# Refining a helical minibinder against a group II intron maturase domain

The starting design is a 94-residue minibinder that lays two helices across a basic, largely helical surface. Its target is a group II intron maturase-specific domain-containing protein from Bacteroidota, possibly just one domain of it. All structures and effects on binding described here are computed predictions, not laboratory measurements.

Target sequence: MSRKSKKGILSDLGKMNIHKKTRCTLQDLAMMLNSKIRGWINYYGKIKRKALKPVFYYLHHRIIKWILNRYKRFKRSRVLAVKWLRRITKEYPNMFYHWALGYQLT

Starting binder: HEHEEEEEEEEELERAARDLLFELADEMDDAQEELEERDDDRSRRIRRRIAELLLRIFSAKYEHKSGEMSAREFLRFLRSARRELDEILRLIRQ

Modelled complex:
Amino acid sequence: MSRKSKKGILSDLGKMNIHKKTRCTLQDLAMMLNSKIRGWINYYGKIKRKALKPVFYYLHHRIIKWILNRYKRFKRSRVLAVKWLRRITKEYPNMFYHWALGYQLT
Amino acid sequence: HEHEEEEEEEEELERAARDLLFELADEMDDAQEELEERDDDRSRRIRRRIAELLLRIFSAKYEHKSGEMSAREFLRFLRSARRELDEILRLIRQ
């Protein structure tokens, strides 16, 4: 997997502005992203599983921003948002395609 | 005493790195959004530079989480990335 391909994925993910989609539920975000995630894993993940780790760290960074924007009860606490996301990942390990494949990276 | 001091220092380094990472990535996201409205070669070049910096930052996060980079090394890297981003932001505002 080339550095150009990874940079392209990060740029495209950034352009989606998922952190601003505060009317979506987390499952809505998963439905929007799962086809792309499947494509990344199938095309780039076959030979080097580690190559996608930075991409999924960045994806989860964007999801944490979304959590903080949608749920004011976290009082802008990234620690609480991370704990919430980890709990959801355990309870619903198949919501995002990559979670069950070892990419629940926070 | 010595173990407690080392544990407190490590926790402080981890917190500082976590906070700086979020700050950098958030500012880079905002810069990318601003540059998307421009359609010229300079803006495209800057957007690629930001995307490369994002990849380096999250690759370093992976290295740190995997135990291949200490918290101190990670924070030092992020502080270097802070300086590079400040330079990029100056270029955007010209």

Helix 1 of the binder supplies most of the salt bridges: Asp19 to target Arg78, Asp26 to Lys65, Asp29 to Arg62 and Lys65, and Glu33 to Lys20. Among these acids, Phe22 rests against target His61, Ile64 and Arg78.

Helix 2 offers a more hydrophobic face. Its Leu55 lies against target Lys6, Lys7 and Leu10, while its Phe58 nestles among target Pro54, Tyr57, Tyr58 and His61. Each round modifies the best design so far, called the reference.

## Round 1: Y62L

Predicted affinity decreases with Y62L. On helix 2, the binder's tyrosine lies against target Lys50, Lys53 and Tyr57. Leucine keeps the latter two and trades Lys50 for Pro54, an exchange that does not clearly explain the loss.

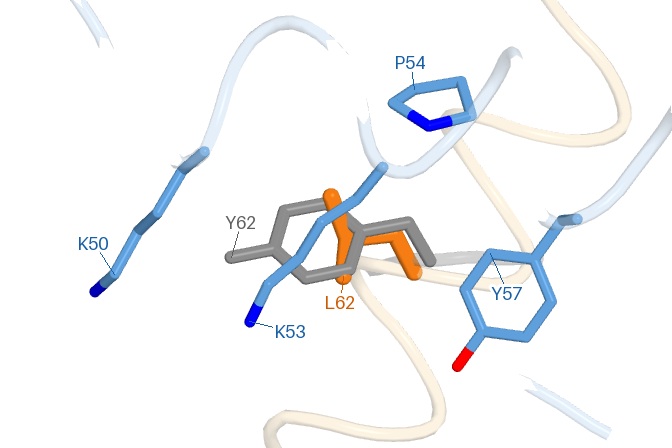
Y62L beside target Lys50, Lys53, Pro54 and Tyr57, with the old side chain gray, the new one orange and target residues blue. These views use one predicted model apiece and draw its polar contacts as dashes; the discussion ignores those that don't recur across predictions.

## Round 2: F22W + E52D

F22W + E52D ranks higher and becomes the reference. Tryptophan retains the phenylalanine's partners and also reaches target Lys65 and Leu68. On helix 2, the shorter Asp52 preserves the salt bridges to target Arg3 and Lys7, while binder Leu55 and Arg56 now sit near Arg3. The broader ring plausibly drives the gain, though neither substitution is tested alone.

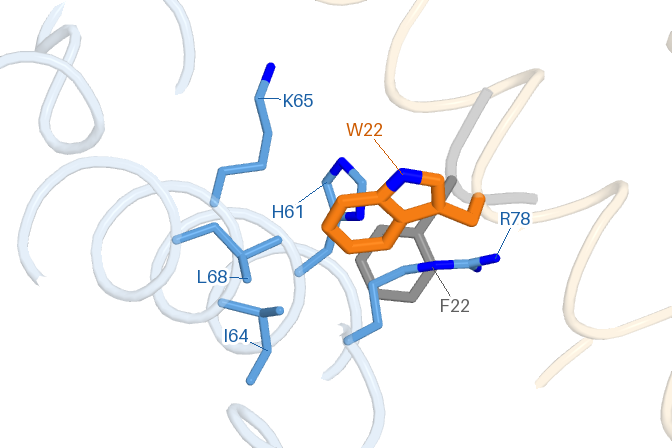
F22W with target His61, Ile64, Lys65, Leu68 and Arg78.

## Round 3: D29S + R47N

The pair D29S + R47N scores below the reference. Binder Asp29 hydrogen-bonds to target Tyr58 and His61 and pairs with Arg62 and Lys65, whereas serine only grazes His19 and Arg62. Binder Asn47 removes a positive charge near target Lys15, but any relief seems too small to pay for the lost network.

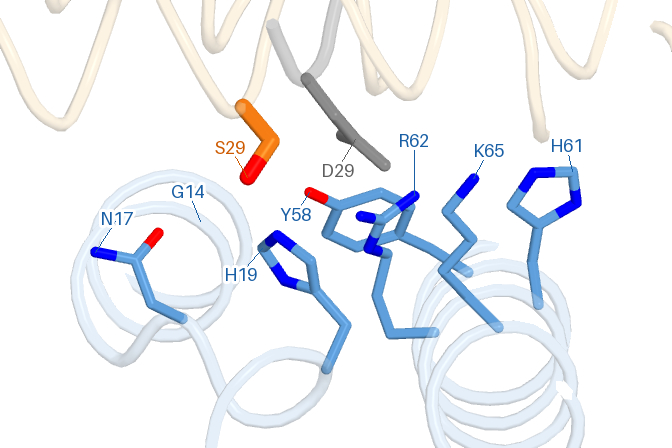
D29S amid target His19, Tyr58, His61, Arg62 and Lys65.

## Round 4: L54W

L54W is expected to reduce affinity sharply. The helix 2 leucine touches target Tyr58; tryptophan adds Leu10, His61 and a hydrogen bond to the Pro54 backbone. Its neighbors pay, however: binder Phe58 loses target Tyr58, and binder Asp29 loses its hydrogen bond to His61. The indole probably crowds a region that already fits well.

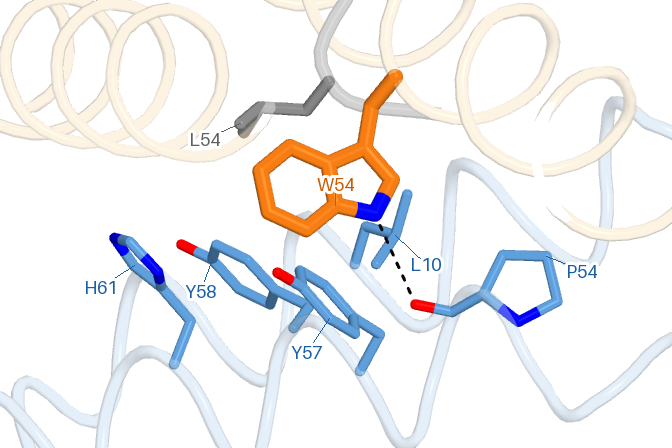
L54W among target Leu10, Pro54, Tyr57, Tyr58 and His61.

## Round 5: W22Q + F58H

With W22Q + F58H, the design ranks far lower. Two binder aromatics that flank target His61, one from each contacting helix, give way to more polar side chains. Lost hydrophobic burial is a reasonable guess, but the binder's placement is too uncertain to read new contacts.

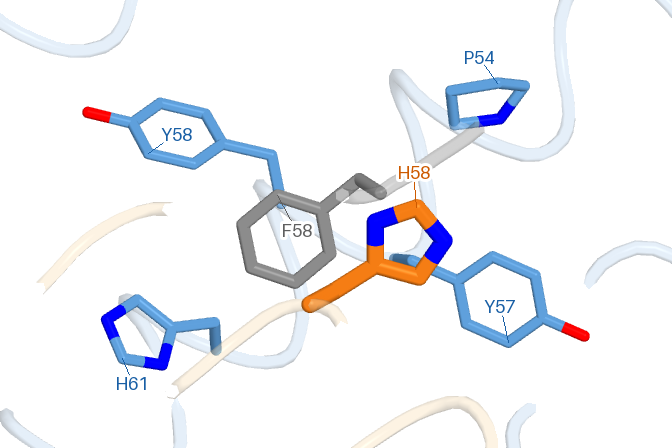
F58H with target Pro54, Tyr57, Tyr58 and His61.

## Round 6: W22E + D26E

Predicted affinity decreases steeply for W22E + D26E. Binder Glu26 keeps the salt bridge to target Lys65, but Glu22 retains only Arg78 from the tryptophan's broad footprint. That points to position 22 as the likelier cause: even beside basic residues, an acid seems a poor replacement for a large ring.

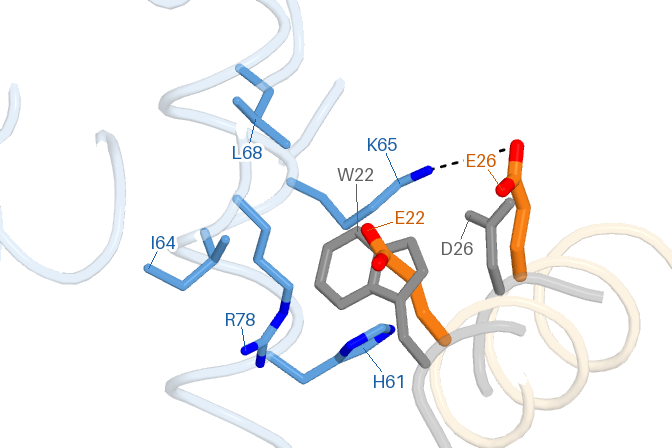
W22E + D26E near target His61, Ile64, Lys65, Leu68 and Arg78.

## Round 7: A51Y

A51Y is expected to enhance affinity and is carried forward. The helix 2 alanine scarcely reaches target Lys7 and Leu10, while tyrosine settles against Leu10 and Ser11. This substitution stands alone, so it earns the credit, probably by filling unused space at the interface.

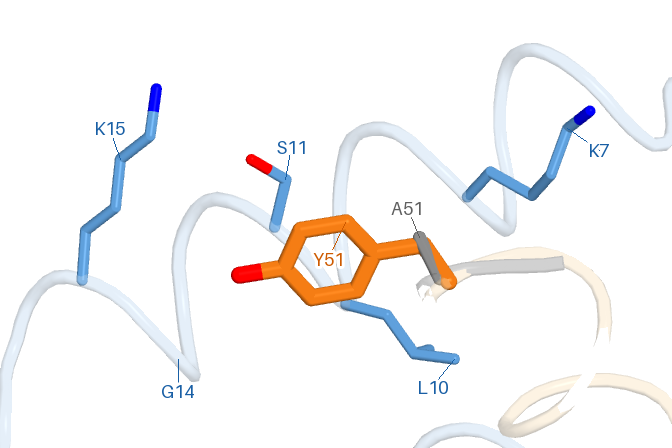
A51Y alongside target Lys7, Leu10, Ser11, Gly14 and Lys15.

## Round 8: A25K + Y62H

A25K + Y62H scores far below the reference. Binder Ala25 sits against target His61, where lysine would bring bulk and positive charge into a basic neighborhood. Histidine, meanwhile, replaces the ring lying against target Lys50, Lys53 and Tyr57. The complex is not reliably modelled, and either change could be responsible.

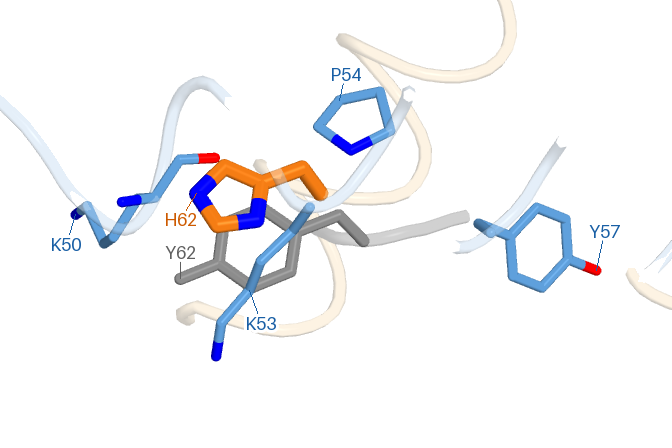
Y62H with target Lys50, Lys53, Pro54 and Tyr57.

## Round 9: W22L + Y51S

The design carrying W22L + Y51S ranks lower. Binder Leu22 reaches only target Arg78, and Ser51 merely brushes the surface the tyrosine covers. The salt bridge from binder Asp19 to Arg78 also disappears. Both side chains shrink, so reduced packing is the natural reading.

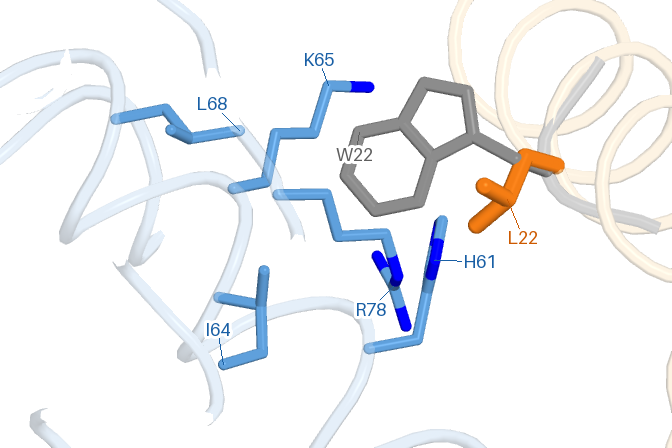
W22L beside target His61, Ile64, Lys65, Leu68 and Arg78.

## Round 10: R18M + Y51K

R18M + Y51K leaves predicted affinity essentially unchanged, and the reference stays. On helix 1, Arg18 has no lasting partner and methionine only skims target Arg78. Binder Lys51 gives up target Leu10 but hydrogen-bonds to Ser11, while binder Leu54 picks up Leu10. Reach may matter more than aromaticity at position 51.

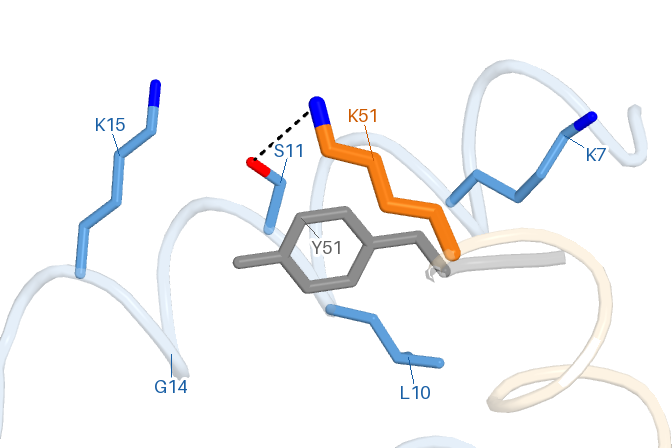
Y51K near target Lys7, Leu10, Ser11, Gly14 and Lys15.

## Round 11: L55Q

L55Q alone causes a large decrease in predicted affinity. Glutamine on helix 2 still meets target Lys6 and Leu10 but loses the leucine's contact with Arg3. The likely cost is a polar amide placed against a leucine and the hydrocarbon stem of a lysine, with no hydrogen bond to the target in return.

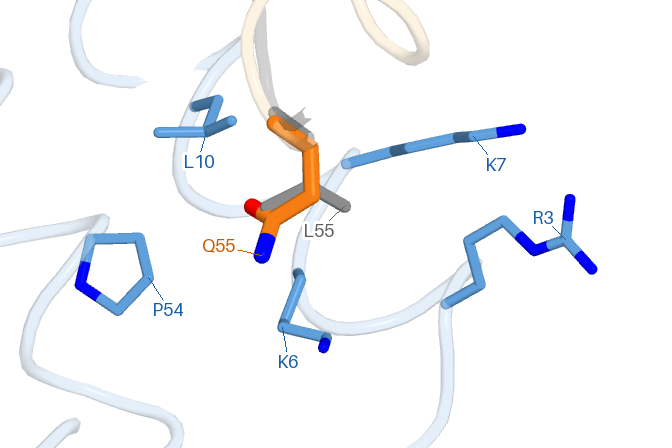
L55Q among target Arg3, Lys6, Lys7, Leu10 and Pro54.

## Round 12: L55Q + Y62W

L55Q + Y62W also ranks far lower. Binder Gln55 again loses target Arg3, and Trp62 keeps target Lys53 and Tyr57 without Lys50. Salt bridges from binder Asp19 and Asp26 vanish too. Since L55Q is so costly by itself, we learn only that tryptophan does not rescue it.

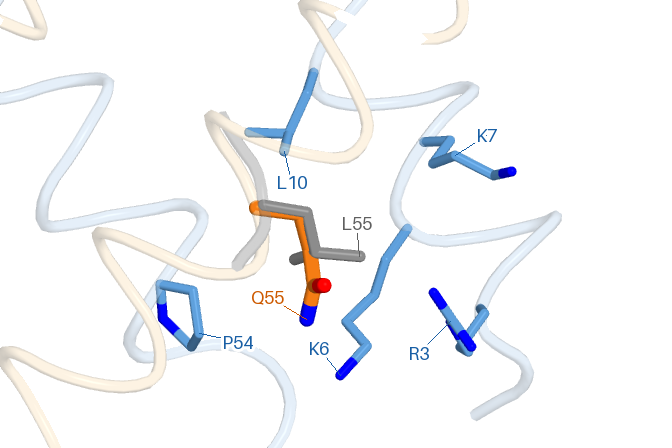
L55Q with target Arg3, Lys6, Lys7, Leu10 and Pro54.

## Round 13: R48D + Y62D

Predicted affinity increases with R48D + Y62D, giving a new reference. On helix 2, an arginine that hardly meets target Lys7 becomes an aspartate that pairs with it, although binder Asp52 loses its own bridge to that lysine. Asp62 stays against target Lys53 and Tyr57, and binder Glu68 gains a bridge to Lys50. Binder Arg47 also no longer sits close to target Lys15. Better charge complementarity probably explains the gain, which cannot be divided between the two substitutions.

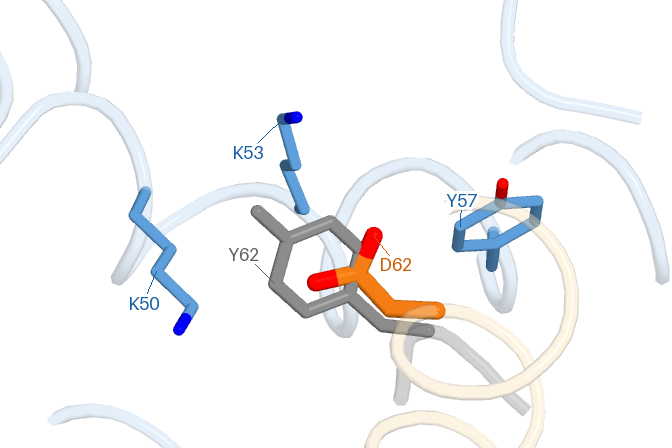
Y62D beside target Lys50, Lys53 and Tyr57.

## Round 14: D26N + E33T

D26N + E33T scores about level with the reference and is not kept. Helix 1 gives up bridges to target Lys65 and Lys20, and Thr33 finds no regular partner. Asn26 still touches that Lys65 and takes over the hydrogen bond to target His61 from binder Asp29. These two bridges appear dispensable here.

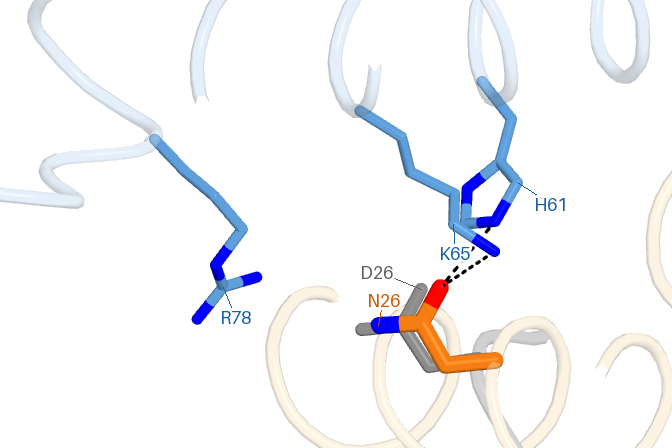
D26N with target His61, Lys65 and Arg78.

## Round 15: E36Q + L85A

E36Q + L85A scores above the reference and replaces it. On helix 1, glutamate only grazes target Lys15, whereas glutamine hydrogen-bonds to Asn17 and the Gly14 backbone; an amide can donate hydrogen bonds that a carboxylate cannot. Binder Gln32, Leu55 and Ser59 gain contacts with target Gly14, Lys7 and Pro54, respectively. Position 85, on helix 3, stays out of the interface, but an indirect contribution remains possible.

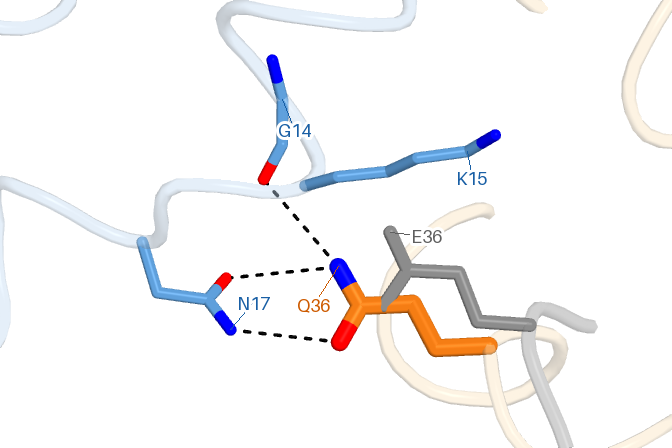
E36Q near target Gly14, Lys15 and Asn17.

## Round 16: L55Y + S59Q

For L55Y + S59Q, predicted affinity holds roughly steady, so the reference stands. Binder Tyr55 keeps target Lys6, trades Arg3 and Lys7 for Leu10 and Pro54, and hydrogen-bonds to the backbone of target Ala51. Binder Gln59 touches Pro54 as serine does. Binder Asp62 gains a bridge to target Lys50 while Asp48 loses its bridge to Lys7, so gains and losses may cancel.

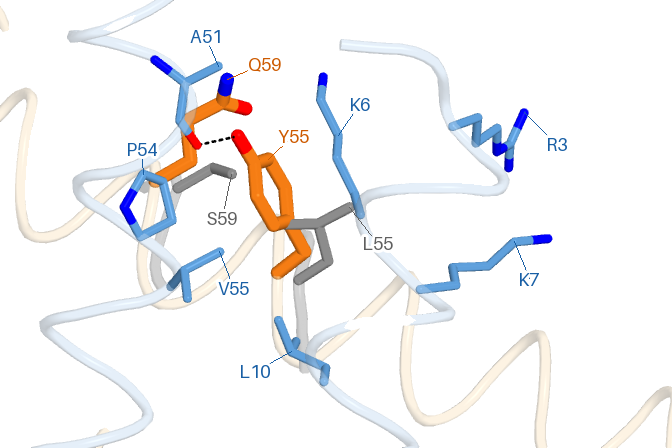
L55Y + S59Q among target Arg3, Lys6, Lys7, Leu10, Ala51 and Pro54.

## The final design

The best design is the round 15 reference, which ranks far higher than the start and carries F22W + E36Q + R48D + A51Y + E52D + Y62D + L85A.

Final binder: HEHEEEEEEEEELERAARDLLWELADEMDDAQEELQERDDDRSRRIRDRIYDLLLRIFSAKDEHKSGEMSAREFLRFLRSARREADEILRLIRQ

Its interface is confidently predicted. Binder Trp22 now rests on target Arg78 and Val79, so its exact footprint varies between models, and binder Asp62 pairs with target Lys53.

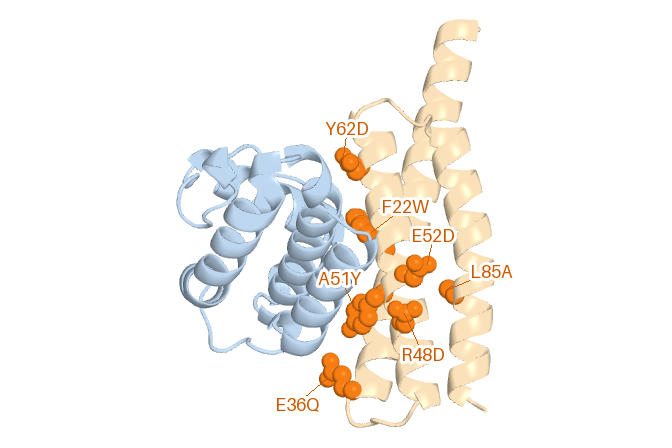
The final complex, with the target pale blue, the binder pale orange and side chains that differ from the start as orange spheres.

## What this target wants

The predictions favor hydrophobic packing surrounded by acids. On the binder, that means a large aromatic at 22, a side chain long enough to reach target Ser11 at 51, and substantial nonpolar surface at 55. Leucine suits position 54. Phe58 and the small Ala25 look worth keeping, though each is changed only alongside another substitution.

Around this core, the models favor binder Asp29 with its polar network, acids at 48, 52 and 62 facing target Arg3, Lys7 and Lys53, and an amide at 36, all on evidence from paired substitutions. The charges at 26 and 33 seem negotiable. The predictions argue against tryptophan at 54 and glutamine at 55 and, less directly, against shrinking position 22, removing the acid at 29 or putting lysine at 25.